The target is a bacterial ParB/Sulfiredoxin domain-containing protein, or possibly a single domain of it, and the binder is a 66-residue miniprotein.

Target sequence: MAKKTEIKWLSEPEAHNYPAALSYLNLIYDEQTAIGYVDNLKQAKISEFKAKDIFRASNLSLLGISNTQINKNQQKIQSGDKLSPILLVRDPVNGKVIVADGYHRLCAIYTYDEDAVIPCKIV

Starting binder: DEEFLRAMLENFRRQQDRIRDEMAAILERGSASAADRAWLDFDFERLRQLGRNLFESFREYMRQQQ

Structure prediction before any mutation:
């Protein structure tokens, strides 16, 4: 089998990923709590998790590739363009992880290779 | 791109093999726990959608070959 294309990653999340995470977290938590999580994510170091493990812990559905954002991320994988690390928030009360930012990236990566190692920030 | 489709096909095969191994293990034990059922349901759902994603990617590839 020919060698599979390696997924390329930025060393840090793009700046716009944090406001996106805040908007999502503010639906789950009050504004002050959501701001606190985002501040902690900005300070967090990169950790690595497999795509399949993040999916299992988040209990999220795998979206279809006709979704524009998933298709765009698949094109980035094919072209070797760098993807932003994924932002995660632990939810120990419910025994889950929240994907605060990066759900479409996760879908694209999982479709490509469930064993792909994903750089993440997690709090 | 043909290389990308081949990677997706291999990903599908590996997930299918893993699920088959899980089922075989359950059969060998002769029982399924609640955890076994939950994990299998999770894996089946993901495999189904992955299959649809592979099929849609293949259809798009064929359309572009014209």
């Amino acid at each position: 089998m020919a060698k599979k294309t390696e997924i390329k990653w930025l060393s840090e999340p793009e700046a716009h990923n944090y406001p996106a995470a805040l908007s999502y977290l503010n639906l789950i938590y009050d504004e002050q709590t959501a701001i606190g999580y985002v501040d902690n994510l900005k300070q967090a170091k990169i950790s690595e998790f497999k795509a399949k493990d993040i999916f299992r812990a988040s209990n999220l559905s795998l979206l279809g590739i006709s979704n524009t954002q998933i298709n765009k991320n698949q094109q980035k994988i094919q072209s070797g363009d760098k993807l932003s690390p994924i932002l995660l928030v632990r939810d120990p009360v419910n025994g889950k992880v929240i994907v605060a930012d990066g759900y479409h990236r996760l879908c694209a990566i999982y479709t490509y290779d469930e064993d792909a190692v994903i750089p993440c920030k997690i709090v | 791109d043909e290389e990308f489709l081949r990677a997706m096909l291999e990903n599908f095969r590996r997930q299918q093999d893993r699920i088959r191994d899980e089922m075989a293990a359950i059969l060998e034990r002769g029982s399924a726990s609640a955890a076994d059922r939950a994990w299998l349901d999770f894996d089946f759902e993901r495999l189904r959608q992955l299959g649809r994603n592979l099929f849609e990617s293949f259809r798009e590839y064929m359309r572009q070959q014209q």

The site on the target combines helical residues, including F55, R56, Q74, I77, Q78 and Y110 to Y112, with loops around K4, L62 and E114. The binder meets it with two helices. Nobody has made or assayed these binders, so every structure and binding outcome here is a prediction. Each round makes one edit to the running best, which begins as the starting binder.

Q: Binder F4, in the first helix, rests against target Q74, I77, Q78 and Y112. Would the F4I variant be expected to bind less well than the running best?

A: Yes, it is predicted to bind less well, and it has no reliable modelled position. Isoleucine is still hydrophobic, but may not cover this patch as a flat ring does.

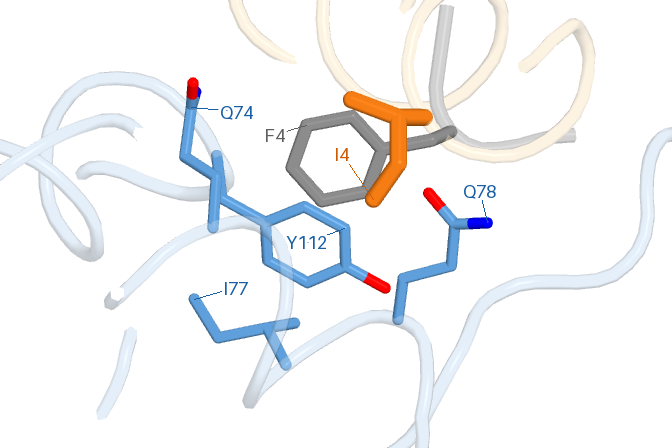
F4I beside target Q74, I77, Q78 and Y112, with the old side chain gray, the new one orange and target residues blue. Here and below, any dashes link polar atoms that lie close in one sampled model; a bond that most other predictions lack is treated as absent in the text.

Q: Binder N11, in the first helix, hydrogen-bonds to the target backbone at Y110, T111 and E114 and touches Y112 and D113. Is N11H expected to enhance or reduce affinity?

A: It is expected to reduce it sharply, and the binder's placement becomes uncertain. Backbone hydrogen bonds demand precise geometry, which the larger histidine probably cannot match.

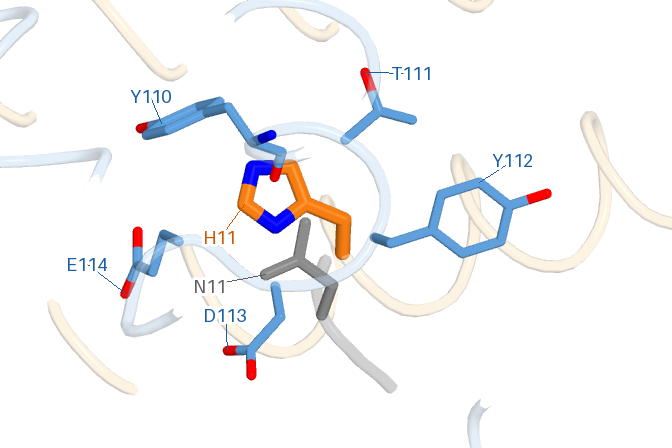
N11H with target residues Y110 through E114.

Q: Binder F42, in the second helix, leans on target F55 and R56. Is the F42L variant predicted to bind less well than the running best?

A: No, it is predicted to bind better, so F42L is carried forward. L42 touches target N59 instead, binder E22 gains a salt bridge to target R56, and binder R46 gains a hydrogen bond to the target's F55 backbone. The smaller side chain may let its neighbours settle closer.

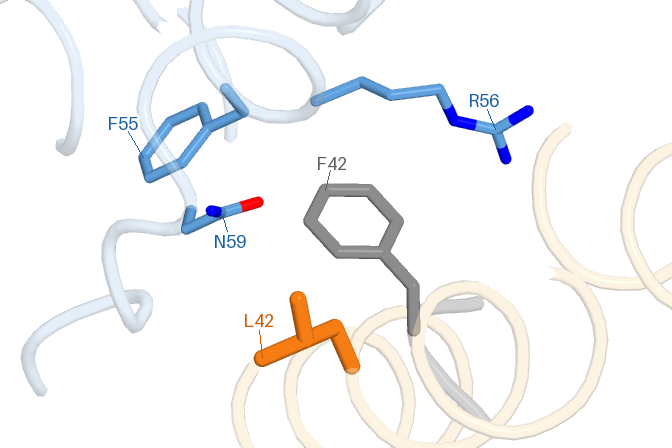
F42L with target F55, R56 and N59.

Q: F4Q puts an amide where the binder's ring meets target Q74, I77, Q78 and Y112. Is computed binding diminished?

A: Yes, predicted binding is greatly diminished, with no dependable picture of the complex. A polar side chain likely makes a poor partner for target I77 and Y112.

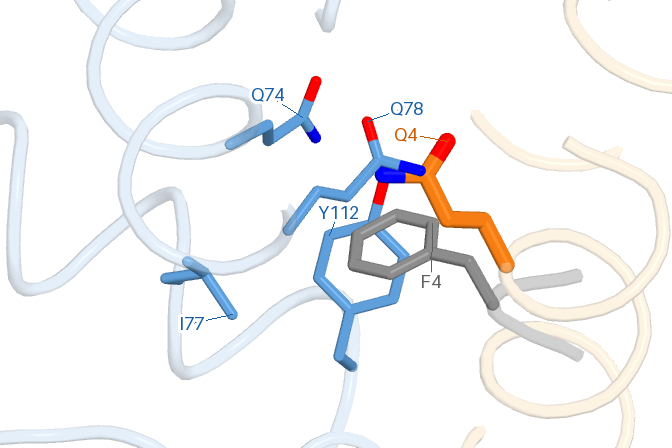
F4Q with target Q74, I77, Q78 and Y112.

Q: F4H offers that same target patch a different ring. If built, would this variant beat the running best?

A: Probably not; it is predicted to fall far short. Its contacts are uncertain, but the result suggests that a smaller, more polar ring cannot stand in for phenylalanine.

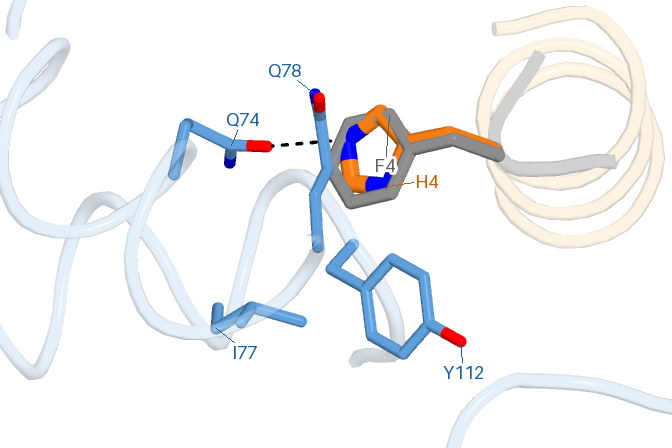
F4H with target Q74, I77, Q78 and Y112.

Q: Binder A7, in the first helix, sits against target K4 and Y112. Would weaker binding be expected from A7W?

A: Yes, much weaker binding is predicted, and no convincing bound arrangement emerges. Tryptophan probably overfills a space suited to a methyl group.

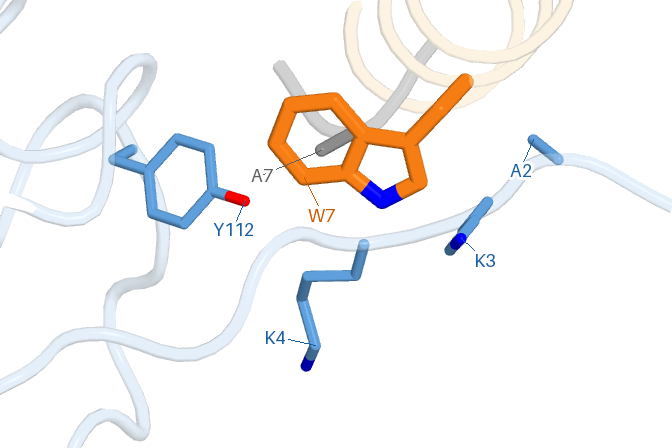
A7W with target A2, K3, K4 and Y112.

Q: Binder D1, at the tip of the chain, only grazes target Q78. Would the D1Y variant be expected to bind less well than the running best?

A: Yes, less well, by prediction. Tyrosine makes fuller contact with target Q78, so the contacts alone don't explain the loss.

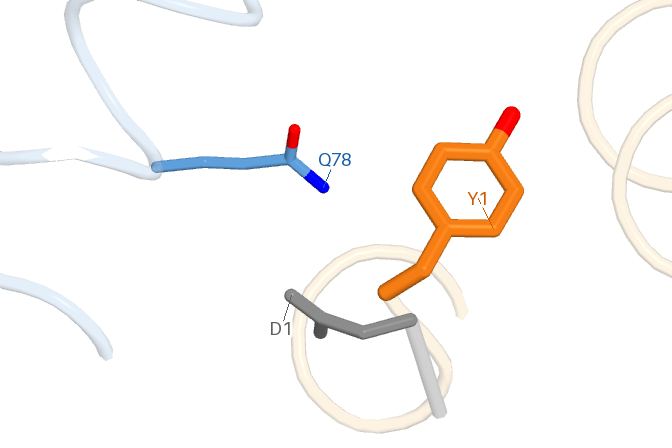
D1Y with target Q78.

Q: Binder R46, in the second helix, hydrogen-bonds to the target backbone at F55 and L60 and lies against F55, L62 and Y110. Is R46N expected to enhance or reduce affinity?

A: It is expected to do neither, and R46 stays. Asparagine still touches target L62 and Y110 and bonds to the L62 backbone, which may offset the lost bonds.

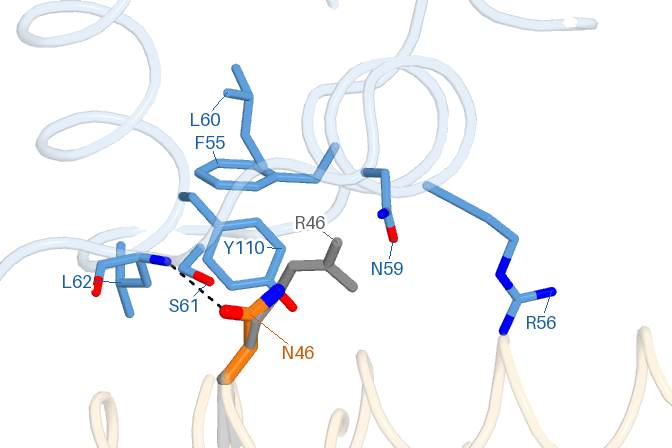
R46N with target residues including F55, L60, L62 and Y110.

Q: R46Q replaces the same arginine, beside target F55, L60, L62 and Y110, with an amide one carbon longer than asparagine. Is it predicted to bind less well than the running best?

A: Yes, its computed binding is weaker. Glutamine has the same partners as asparagine, while binder L42 shifts from target N59 to R56. That may reflect a less comfortable fit, but the contacts don't clearly explain the difference.

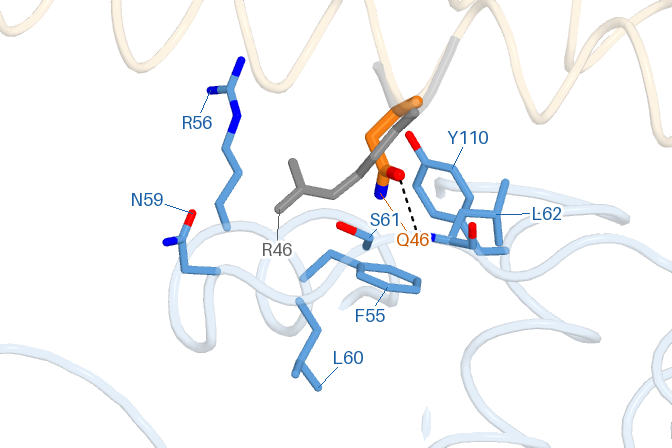
R46Q with target residues including R56, N59, L62 and Y110.

Q: R46P puts proline in place of the arginine that bonds to the target backbone at F55 and L60. Is predicted binding diminished?

A: Yes, modelled binding drops steeply, and the binder cannot be placed with confidence. Proline lacks a backbone NH and probably disrupts the second helix.

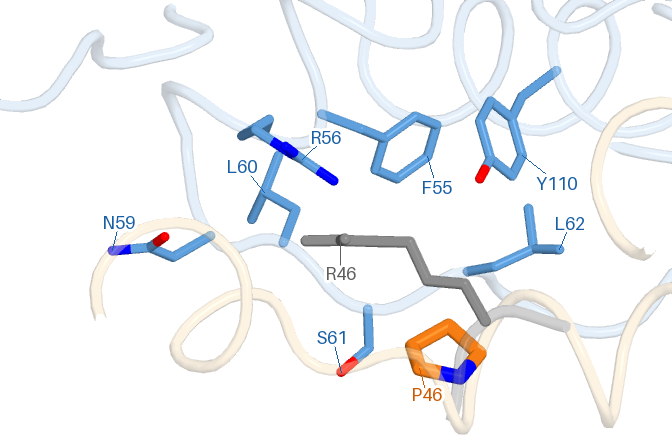
R46P laid onto the earlier design's pose, near target F55, L60, L62 and Y110.

Q: F4E brings a carboxylate to the binder position facing target Q74, I77, Q78 and Y112. If built, would it beat the running best?

A: Probably not; it is predicted to bind far less well, with no trustworthy pose. Burying a charge against target I77 and Y112 would likely be costly.

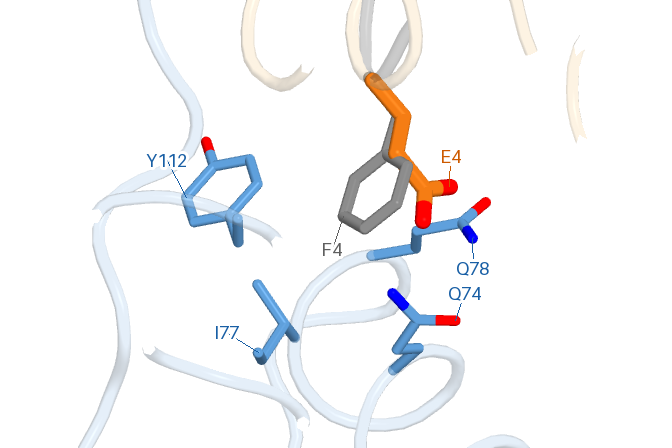
F4E laid onto the earlier design's pose, near target Q74, I77, Q78 and Y112.

Q: R46W swaps the binder's arginine, lying along target F55, L62 and Y110, for tryptophan. Would this variant be expected to bind more weakly?

A: Yes, its predicted binding is far weaker, and the new contacts are unresolved. A rigid double ring may not fit where a flexible chain reaches the target backbone.

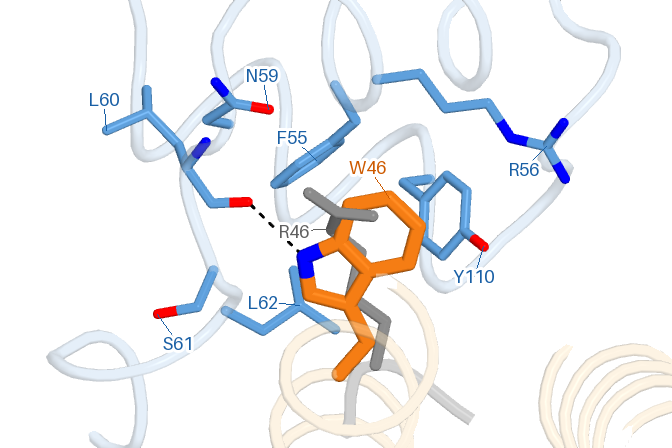
R46W with target residues including F55, L60, L62 and Y110.

Q: R46F sets a single ring among those same target neighbours, F55, L62 and Y110. Would it be expected to bind less well than the running best?

A: Yes, much less well in the prediction, again without a settled placement. Phenylalanine's side chain cannot hydrogen-bond to the target loop, and its shape may be awkward too.

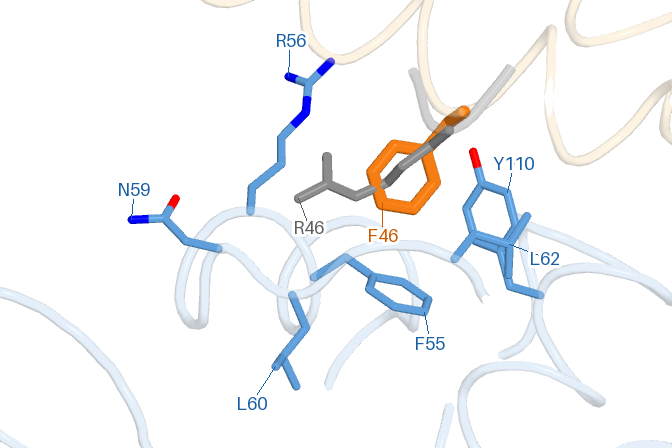
R46F with target residues including F55, L60, L62 and Y110.

Q: Binder Q15, in the first helix, touches and hydrogen-bonds to target Y110 and E114. Is Q15S expected to enhance or reduce affinity?

A: It is expected to enhance it greatly, and Q15S joins F42L in the running best. Serine keeps only the bond to target E114, while binder L50 gains contact with target Y110. A shorter side chain may make room for that hydrophobic packing.

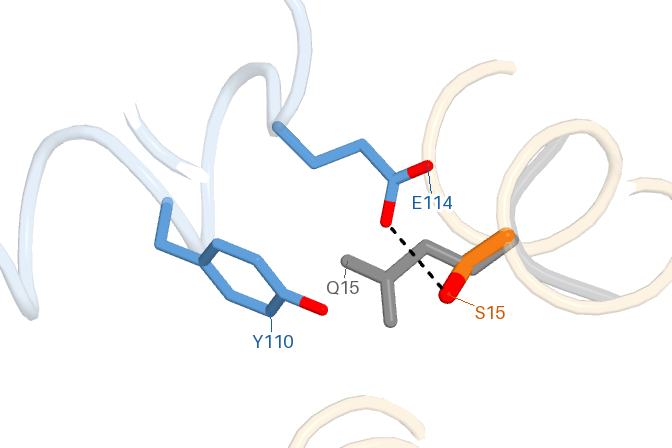
Q15S with target Y110 and E114.

Q: Binder W39, in the second helix, rests on target R56. Is the W39D variant predicted to bind less well than the running best?

A: No, it is predicted to bind about as well, and W39 stays. Aspartate forms a salt bridge with target R56, apparently a fair trade for the ring's packing.

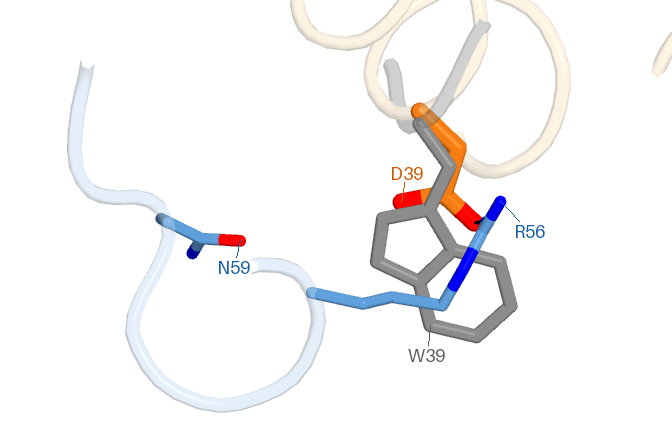
W39D with target R56 and N59.

Q: Binder E56, in the second helix, touches target I65. Is modelled binding diminished in the E56D variant?

A: No, computed binding is about the same, and the edit is not kept. Aspartate still reaches target I65, suggesting that the extra carbon matters little.

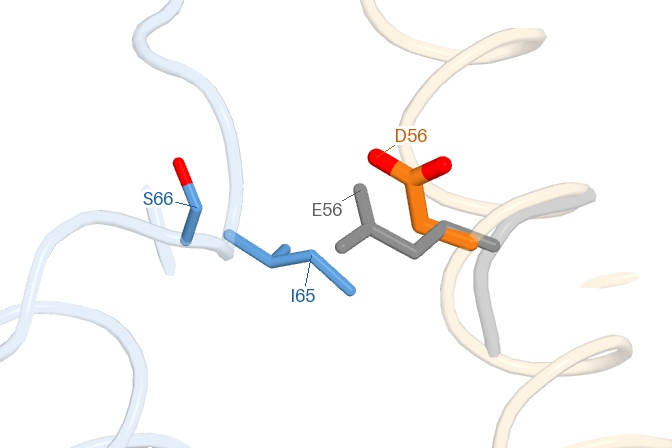
E56D with target I65 and S66.

Q: Binder N53, in the second helix, hydrogen-bonds to target T111 and the backbone of L63 and I65, while nestling against G64, I65 and T111. If built, would N53I beat the running best?

A: Probably not; it is predicted to fall far short. Isoleucine touches target L62 and G64 but makes none of those bonds. Binder R18 also loses its hydrogen bond to target Y110, and binder L42 and R46 lose contact with target N59 and L62, respectively. The amide probably helps align the wider interface.

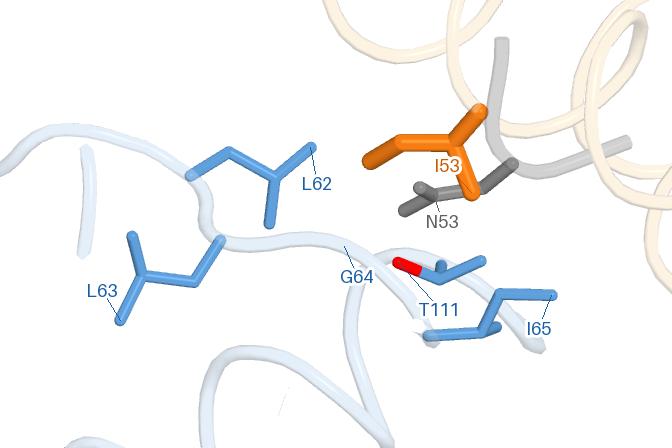
N53I with target L62, L63, G64, I65 and T111.

Q: Binder E3, in the first helix, touches target K3 and hydrogen-bonds to the backbone of K4 and T5. Would the E3T variant be expected to bind more weakly?

A: No, comparable binding is predicted, and E3 stays. Threonine merely brushes target T5, so bonds to this possibly mobile end of the target may be worth little.

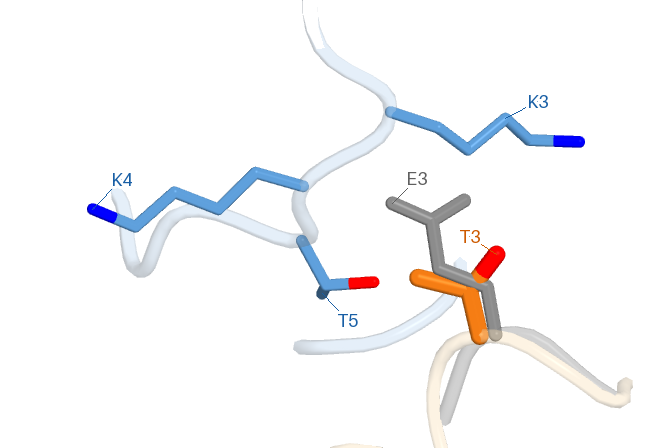
E3T with target K3, K4 and T5.

Q: A7Q lengthens the binder side chain that sits against target K4 and Y112. Would it be expected to bind less well than the running best?

A: Yes, it is predicted to bind far less well. Glutamine touches only target Y112, and binder F4 loses contact with target Q74. As with tryptophan, crowding is the likely cause.

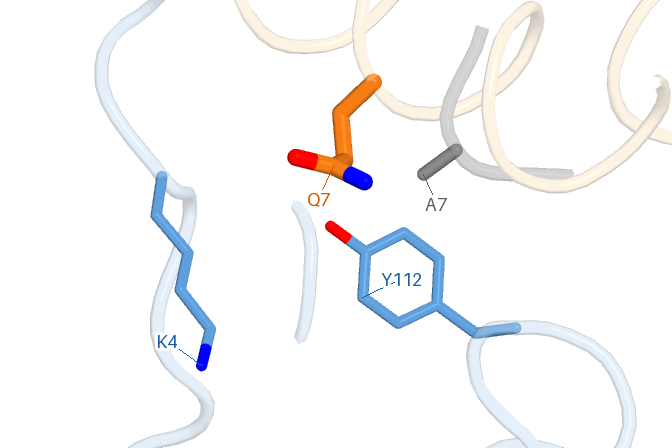
A7Q with target K4 and Y112.

The overall best design carries F42L and Q15S. It is predicted to bind far better than the starting binder, with a confidently modelled interface.

Final binder: DEEFLRAMLENFRRSQDRIRDEMAAILERGSASAADRAWLDLDFERLRQLGRNLFESFREYMRQQQ

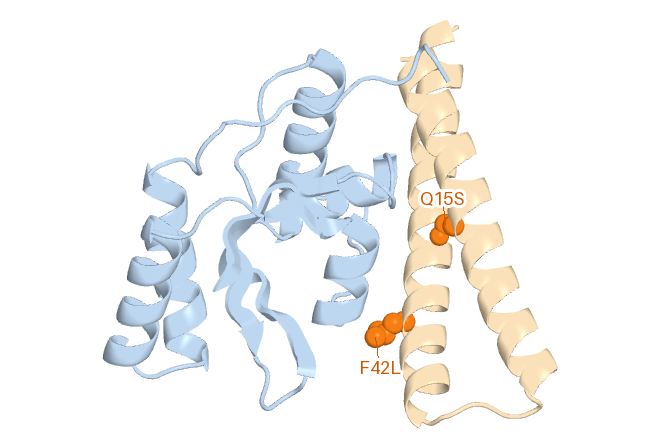
The final complex, with the target pale blue, the binder pale orange and the F42L and Q15S side chains as orange spheres.

So what does this target want? On the binder's first helix, the predictions favor phenylalanine at position 4 against target I77 and Y112, a tiny alanine at 7, and asparagine at 11 to bond with the target backbone. On the second, they favor asparagine at 53 and arginine or asparagine at 46, both bonding to the target loop around L62. Smaller side chains are preferred in two places: serine over glutamine at 15, and leucine over phenylalanine at 42. Binder positions 3, 39 and 56 each tolerate the one alternative tried.

The predictions argue against polar or charged residues at binder position 4, and less strongly against isoleucine there. They also disfavor tyrosine at 1, bulk at 7, histidine at 11, isoleucine at 53, and proline, aromatic rings or, to a lesser degree, glutamine at 46.